The binder covers a mostly loop-built patch on a phage head closure protein from Herbaspirillum, a surface of arginines and other polar residues with a proline and a phenylalanine among them. The binder is a nanobody, and residues are numbered sequentially along each chain rather than by an antibody scheme.

Target sequence: MRAGKLNQRITIQSRSAANDSVGQRVLVWSEFARIWSDVRLQNGKGVVTAGREAGVIAGSMRIRPRSDLSSDMRILWGGQIFDIKAIVPFPDGMRDCMDLVVESGANNG

Starting nanobody: QVQLQESGGGLVQAGGSLRLSCAVSGILVRNANMYWYRQAPGKQRELVAIIAVTGKILYADSAKGRFTISRDNTKNTVYLQMDNLKPEDTAVYYCNADYGDDEYWGQGTQVTVSS

Structure prediction before any mutation:
Amino acid sequence: MRAGKLNQRITIQSRSAANDSVGQRVLVWSEFARIWSDVRLQNGKGVVTAGREAGVIAGSMRIRPRSDLSSDMRILWGGQIFDIKAIVPFPDGMRDCMDLVVESGANNG
Amino acid sequence: QVQLQESGGGLVQAGGSLRLSCAVSGILVRNANMYWYRQAPGKQRELVAIIAVTGKILYADSAKGRFTISRDNTKNTVYLQMDNLKPEDTAVYYCNADYGDDEYWGQGTQVTVSS
């Protein structure tokens, strides 16, 4: 493992079926994987976008490539939930990484 | 003790085929994301193929249409069938397993493709 590059632990969740208390099938989030990542978010400086949502934390989480992720999954990191906006294999021609373009909404409550 | 042992490399003429094997002990291949990487002299190690726990497969562009990754859960072995080999495919090929919190590497097997 290359701990010096991928040094943050992230949890990827997917929806899975479960029964609620009355036996109905519902979709719930469950752990899909826990993996190492290089997390590059705009923390501590505020997110400046072209007049878009204030308080949004956005950026990338770089991981080793994998074939089993989809954009309907979400990520837990740092006590926050991030949506996956895009999955970018081999960014900038790099053959050994994959970028997850992520966003959390601080004002979506 | 997790061990990955590659075999099946060797010298082959351009246009030929090789089948690499990665025999795994200590974990079950069905429970790991399994990878083939390669590294040519003076170049960075690059991904060749992935087979995920789910069975979903990803190939690097250089491998698409020529290489096939597969696994045999009964023999606990992962394969890379390499067809229509080119001199550019000359490299040490490595098997890699991503399991739980850890990854494991084999020692590599040399593939040499003569023109």
């Amino acid at each position: 493992m290359r701990a010096g590059k991928l040094n943050q632990r992230i949890t990827i969740q997917s929806r899975s079926a479960a029964n609620d208390s009355v036996g109905q099938r519902v979709l719930v989030w469950s752990e899909f994987a826990r993996i190492w990542s290089d997390v590059r978010l705009q923390n501590g400086k505020g997110v400046v976008t072209a007049g878009r949502e204030a308080g949004v934390i956005a950026g990338s989480m770089r991981i080793r490539p994998r074939s089993d992720l989809s954009s309907d999954m979400r990520i837990l990191w740092g006590g926050q939930i991030f949506d996956i906006k895009a999955i970018v294999p081999f960014p900038d021609g790099m053959r050994d990484c994959m970028d997850l373009v992520v966003e959390s909404g601080a004002n979506n409550g | 003790q997790v061990q990955l042992q590659e075999s099946g490399g060797g010298l082959v003429q351009a246009g030929g085929s090789l089948r690499l094997s990665c025999a795994v002990s200590g974990i079950l291949v069905r429970n790991a994301n399994m990878y083939w990487y390669r590294q040519a002299p003076g170049k960075q190690r690059e991904l060749v193929a992935i087979i995920a726990v789910t069975g979903k497969i990803l190939y690097a562009d250089s491998a698409k249409g020529r290489f096939t990754i597969s696994r045999d859960n009964t023999k606990n072995t992962v394969y890379l069938q390499m067809d229509n080999l080119k001199p550019e495919d000359t490299a040490v090929y490595y098997c890699n397993a991503d399991y739980g919190d850890d990854e494991y590497w084999g020692q590599g097997t040399q593939v040499t493709v003569s023109s």

Nothing here has been measured, and all structures and effects on binding are computed.

In the starting model, the nanobody's CDR1, CDR2 and CDR3 loops and part of its framework surround the target loop from Arg64 to Asp68, also reaching target Arg9, Phe90 and Arg95. All mutations are in the nanobody. Each variant is made from, and compared with, the best design so far, called the incumbent.

## Variant 1: positions 54 and 98

Q: What does Thr54Asn/Asp98Glu do? Thr54 in CDR2 grazes target Asp68, and Asp98 in CDR3 only brushes target Arg64 and Arg66.

A: The variant is predicted to bind better and becomes the incumbent. Asn54 remains marginal, while Glu98 forms a salt bridge with target Arg64. Glutamate's extra methylene probably brings the charge within reach, though the two mutations are not tested separately.

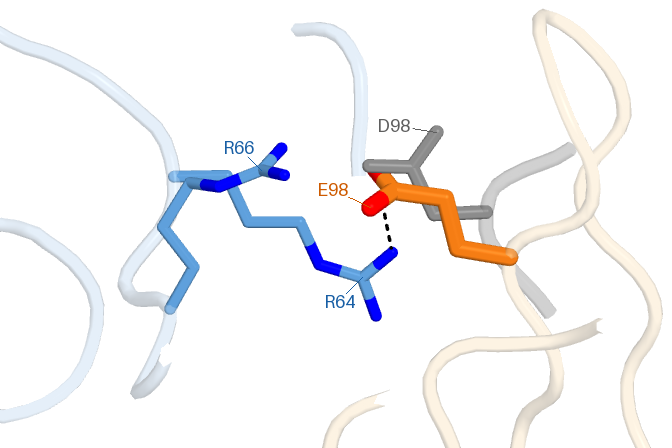
Asp98Glu near target Arg64 and Arg66, with the old side chain in gray, the new one in orange and target residues in blue. The close-ups each come from a single predicted structure, whose polar contacts are dashed; the text follows the consensus of the predictions, so the two can differ.

## Variant 2: position 53

Q: Val53 in CDR2 has no lasting contact with the target. How does Val53Pro fare?

A: Predicted affinity increases, and Pro53 is carried forward. The proline makes no lasting contact either, so contacts do not explain the gain. Its ring may hold CDR2 in a suitable shape.

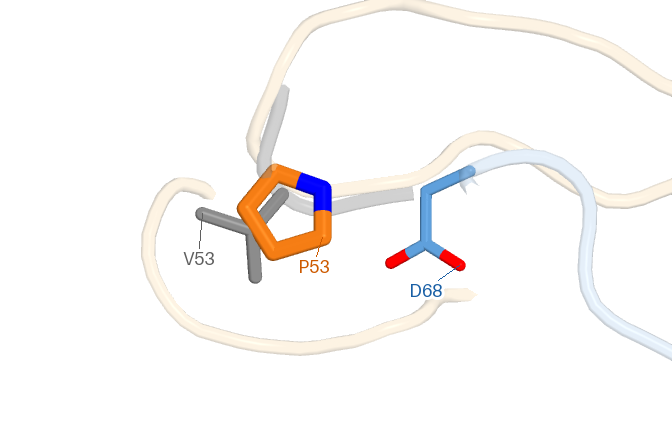
Val53Pro, shown with target Asp68.

## Variant 3: position 56

Q: Lys56 in CDR2 hydrogen-bonds through its backbone to target Ser67. What happens with Lys56Asn?

A: It is predicted to be tolerated, with no real change, and the incumbent stays. Asn56 keeps the bond and also rests against Ser67. Since the bond uses the main chain, lysine's length and charge seem dispensable.

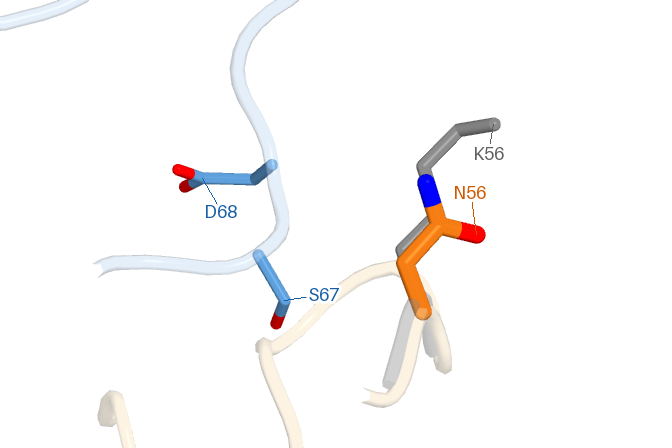
Lys56Asn beside target Ser67 and Asp68.

## Variant 4: positions 33, 35 and 50

Q: What follows from Asn33Tyr/Tyr35Glu/Ile50Ala? In CDR1, Asn33 skims target Arg66 and Asp68, while Tyr35 lies against target Arg64 and hydrogen-bonds to the backbone of target Pro65. Ile50 in CDR2 covers target Pro65 to Ser67.

A: The combination is predicted to be severely damaging and is dropped. No reliable binding pose emerges. Removing both the Tyr35 ring and the Ile50 bulk could strip support from the target loop, but no one mutation can be blamed.

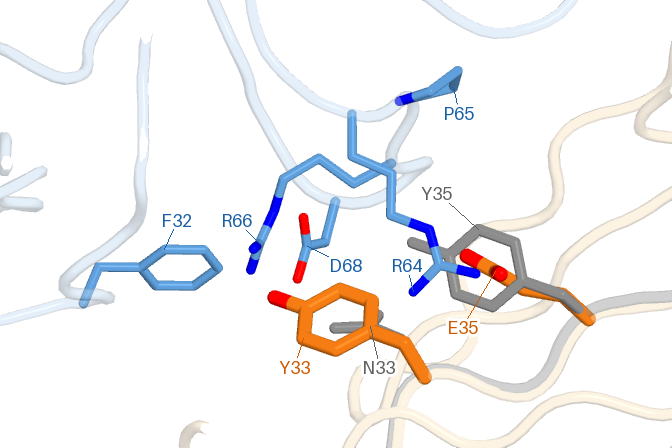
Asn33Tyr and Tyr35Glu, laid onto the earlier design's pose, with target Arg64, Pro65, Arg66 and Asp68.

## Variant 5: positions 35 and 57

Q: Tyr35 contacts target Arg64 and the Pro65 backbone, and Ile57 in CDR2 hardly reaches target Ser67. How does Tyr35Phe/Ile57Arg compare?

A: It is predicted to bind far worse, so the incumbent stands. Phe35 still lies against Arg64 but has no hydroxyl to bond with Pro65, and Arg57 stays peripheral. The missing bond is the likelier cause, although added positive charge near an arginine-rich patch may contribute.

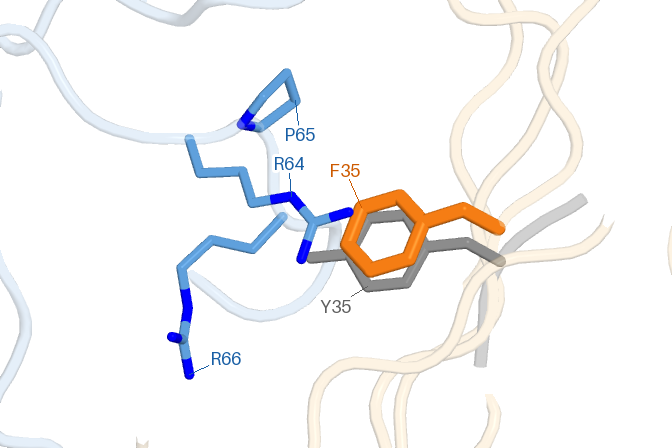
Tyr35Phe with target Arg64, Pro65 and Arg66.

## Variant 6: positions 54 and 58

Q: In CDR2, Asn54 grazes target Asp68 and Leu58 rests on target Ser67. What is the effect of Asn54Tyr/Leu58Tyr?

A: The pair is computed to be highly unfavorable and is discarded. The model cannot place the binder with confidence. One or both rings may be too large for this side of the interface.

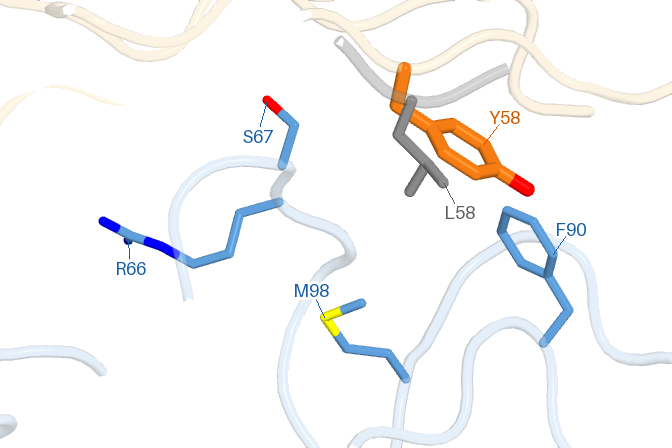
Leu58Tyr near target Arg66, Ser67, Phe90 and Met98.

## Variant 7: position 52

Q: What about Ala52Tyr? In the incumbent, this CDR2 alanine sits against target Asp68 and makes a backbone hydrogen bond to target Ser67.

A: Predicted affinity decreases sharply, and Ala52 is retained. The variant has no dependable pose. Where the backbone comes this close to the target, there is probably room for a methyl group but not an aromatic ring.

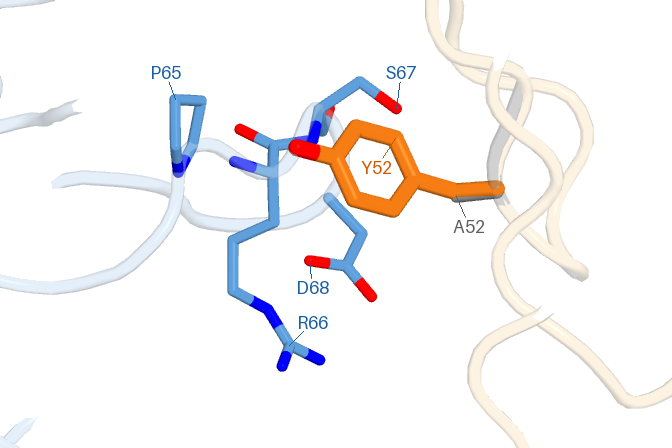
Ala52Tyr, overlaid on the earlier design's pose, with target Pro65, Arg66, Ser67 and Asp68.

## Variant 8: position 98

Q: The incumbent's Glu98 forms salt bridges with target Arg64 and Arg66. What does Glu98Tyr bring?

A: This mutation is predicted to be strongly damaging and is not kept. Tyr98 leans on Arg64, but the salt bridges vanish, as does the backbone bond from binder Ala52 to target Ser67. Tyrosine can stack with arginine, yet here that seems a poor replacement for an opposite charge.

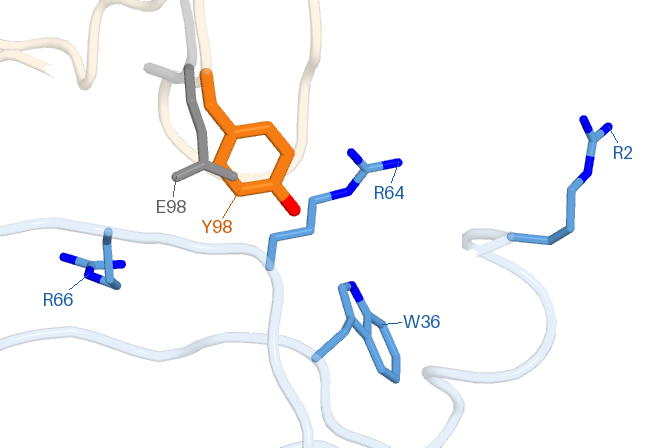
Glu98Tyr among target Arg2, Trp36, Arg64 and Arg66.

## Variant 9: position 96

Q: Asn96 in CDR3 hydrogen-bonds to target Arg64. How does Asn96Trp turn out?

A: The variant is predicted to bind much worse and is set aside. Trp96 presses on Arg64 without the hydrogen bond, and binder Tyr35 and Tyr37 both lose their contacts with that arginine. The large indole appears to disrupt the whole arrangement around it.

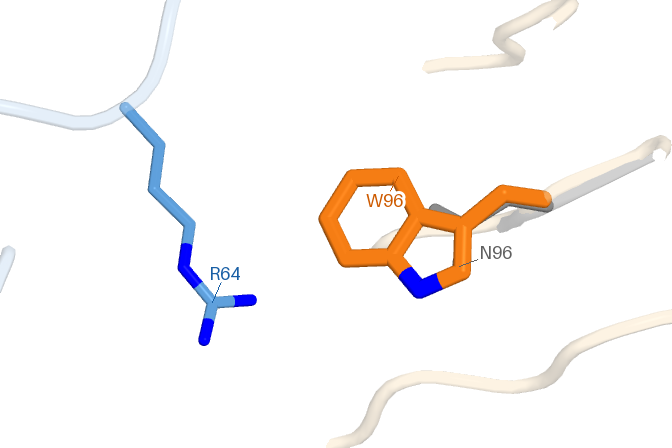
Asn96Trp next to target Arg64.

## Variant 10: positions 54, 56 and 103

Q: What comes of Asn54His/Lys56Ala/Glu103Ile? Asn54 brushes target Asp68, the Lys56 backbone bonds to target Ser67, and Glu103 in CDR3 forms a salt bridge with target Arg64.

A: Predicted affinity decreases, and the incumbent stays. His54 has no stable contact, Ala56 keeps the backbone bond and touches Ser67, and Ile103 merely rests on Arg64. Binder Ala52 loses its bond to Ser67, although binder Tyr37 gains contact with target Asp96 and binder Leu47 a backbone bond with target Arg95. The lost salt bridge is a plausible cause, but it is not isolated.

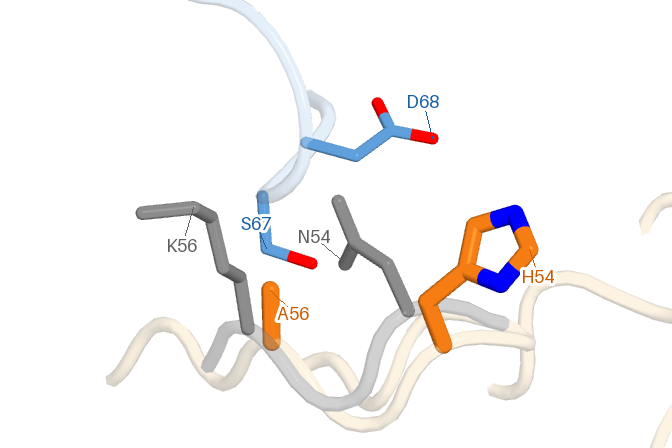
Lys56Ala and Asn54His with target Ser67 and Asp68.

## Variant 11: position 35

Q: Tyr35 lies along target Arg64 and bonds to the target Pro65 backbone. What happens with Tyr35Met alone?

A: It is computed to be very unfavorable, with no trustworthy pose, and Tyr35 remains. Methionine offers hydrophobic bulk but neither a flat ring nor a hydroxyl, suggesting that bulk is not enough here.

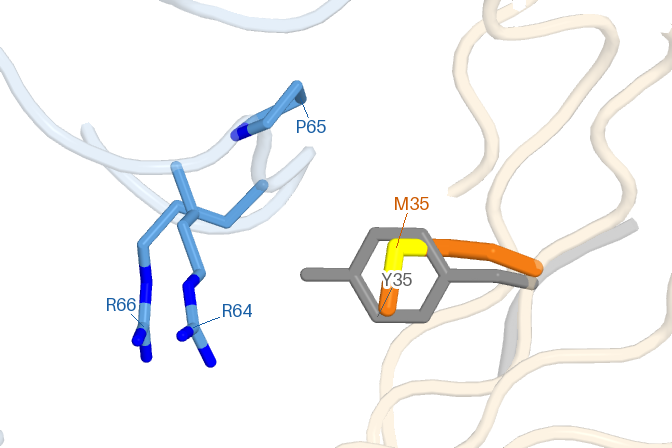
Tyr35Met beside target Arg64, Pro65 and Arg66.

## Variant 12: positions 31, 33 and 59

Q: How does Asn31Ile/Asn33His/Tyr59Leu compare? In CDR1, Asn31 has no lasting target contact and Asn33 skims target Arg66 and Asp68. Tyr59 in CDR2 just reaches target Phe90.

A: The combination is predicted to be advantageous and becomes the incumbent. His33 packs against target Arg66 and hydrogen-bonds to it, and binder Glu98 gains packing with target Arg64. Ile31 makes no stable contact and Leu59 stays marginal. A neutral imidazole can both stack and accept a hydrogen bond, making His33 the likeliest contributor, though the gain belongs to the set.

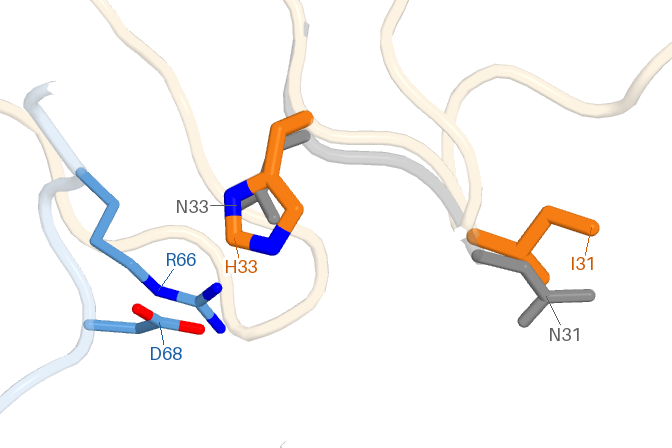
Asn33His and Asn31Ile with target Arg66 and Asp68.

## Variant 13: positions 35, 52 and 98

Q: Tyr35 meets target Arg64 and Pro65, Ala52 meets target Ser67 and Asp68, and Glu98 pairs with target Arg64. What does Tyr35Gly/Ala52Arg/Glu98Tyr do?

A: It is predicted to bind far worse and is dropped. No convincing pose is found. Glu98Tyr already carries a large predicted cost alone, and emptying position 35 or crowding position 52 could add to it.

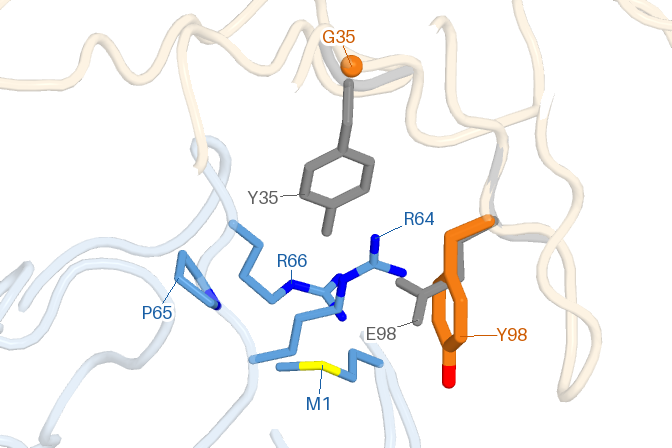
Glu98Tyr and Tyr35Gly, placed on the earlier design's pose, with target Met1, Arg64, Pro65 and Arg66.

## Variant 14: positions 35 and 58

Q: What is the result of Tyr35Asn/Leu58Thr? Tyr35 contacts target Arg64 and Pro65, and Leu58 now lies against both Ser67 and Phe90 of the target.

A: Predicted affinity decreases steeply, leaving the incumbent in place. The pose is uncertain. Asparagine is probably too short to reproduce tyrosine's bond, and threonine offers less hydrophobic surface to Phe90, but their effects cannot be separated.

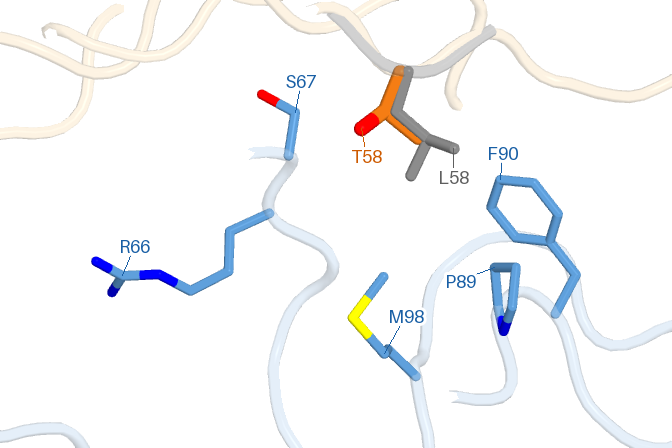
Leu58Thr, superimposed on the earlier design's pose, near target Arg66, Ser67, Pro89, Phe90 and Met98.

## Variant 15: positions 35, 56 and 59

Q: Tyr35 touches target Arg64 and Pro65, the Lys56 backbone bonds to target Ser67, and Leu59 grazes target Phe90. How does Tyr35Gln/Lys56Arg/Leu59Met fare?

A: The set is computed to be strongly unfavorable and is not adopted. It yields no reliable pose. The mutations at 56 and 59 are conservative, so suspicion falls on Gln35, which is polar but lacks the ring.

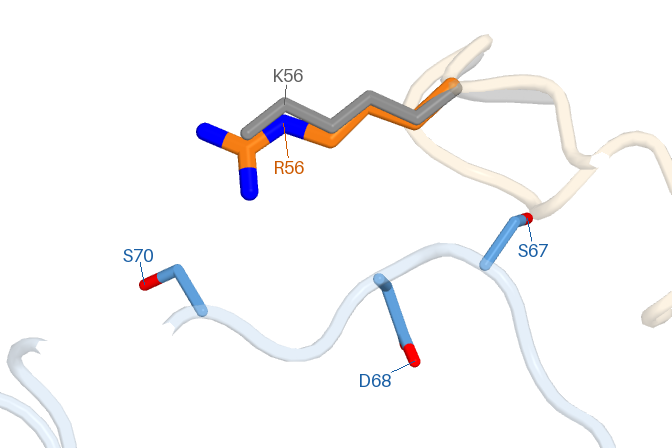
Lys56Arg with target Ser67, Asp68 and Ser70.

## Variant 16: position 33

Q: His33 packs against target Arg66 and hydrogen-bonds to it. What follows from His33Lys?

A: The mutation is predicted to be severely damaging, so His33 stays. The binder can no longer be placed with confidence. Lysine cannot accept a hydrogen bond with its charged side chain, and it probably repels Arg66.

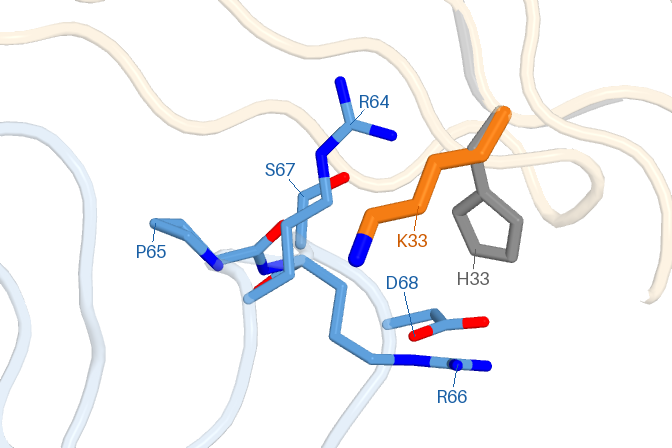
His33Lys, laid onto the earlier design's pose, along the target loop from Arg64 to Asp68.

## Variant 17: positions 54 and 98

Q: Asn54 brushes target Asp68, while Glu98 lies against target Arg64 and forms a salt bridge with it. What about Asn54His/Glu98Ala?

A: This variant is predicted to bind much worse and is discarded. It has no dependable pose. Loss of the acid at 98 fits the Glu98Tyr result, though His54 also appears in variant 10 and may share the blame.

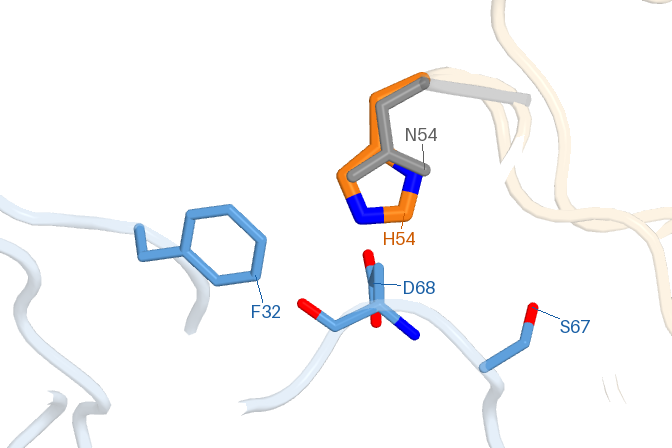
Asn54His, overlaid on the earlier design's pose, with target Phe32, Ser67 and Asp68.

## Variant 18: position 96

Q: Asn96 offers a hydrogen bond to target Arg64. What does Asn96Ile do?

A: Predicted affinity decreases greatly, and Asn96 is retained. Ile96 scarcely reaches Arg64, and binder Glu98 loses its packing against that arginine. Since much larger tryptophan also fares poorly, the position seems to need a polar partner for Arg64, whatever the size of the hydrophobic alternative.

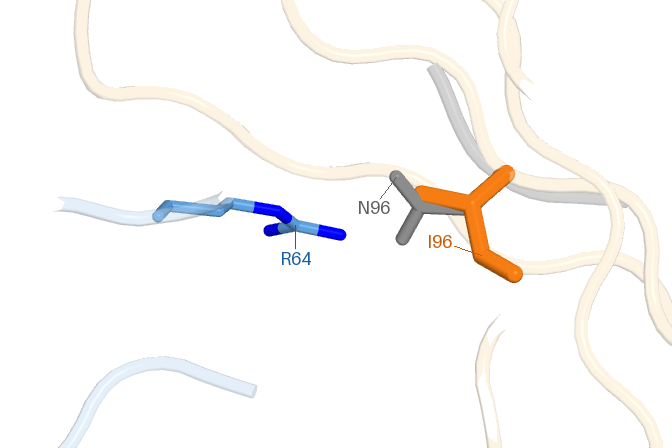
Asn96Ile beside target Arg64.

## The best design

The best design overall is variant 12, which carries Asn31Ile/Asn33His/Val53Pro/Thr54Asn/Tyr59Leu/Asp98Glu relative to the start. It is predicted to bind far better than the starting nanobody, and its modelled interface is moderately confident.

Final nanobody: QVQLQESGGGLVQAGGSLRLSCAVSGILVRIAHMYWYRQAPGKQRELVAIIAPNGKILLADSAKGRFTISRDNTKNTVYLQMDNLKPEDTAVYYCNAEYGDDEYWGQGTQVTVSS

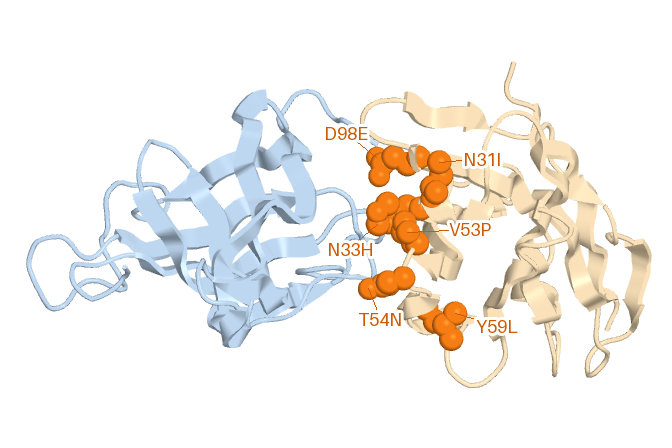
The whole final complex, with the target in pale blue, the binder in pale orange and side chains that differ from the start as orange spheres.

## What this target wants

The predictions favor a binder that surrounds target Arg64 with acids and hydrogen-bond partners. Binder Glu98 and Glu103 supply salt bridges, Asn96 and Tyr37 supply hydrogen bonds, and Tyr35 lays its ring against the arginine while bonding to the target Pro65 backbone. Single mutations support keeping Tyr35, Asn96 and Glu98, and every variant lacking Tyr35 is predicted to be far worse.

Along the same target loop, the predictions favor histidine at binder position 33 facing Arg66, and a small residue at 52 facing Ser67 and Asp68. Binder position 56 bonds through its backbone and tolerates asparagine, while proline is favored at 53 without a stable contact.

Binder Leu47, Ile50, Leu58 and Ala60 provide hydrophobic cover over target Pro65 to Ser67 and Phe90. At the edges, binder Glu46 pairs with target Arg95, Asp101 with target Arg9, and Tyr37 with target Asp96. None of these is tested by a single mutation.

The predictions argue against lysine at binder position 33, a bulky side chain at 52, and trading the polar or acidic partners of target Arg64 for hydrophobic or aromatic packing.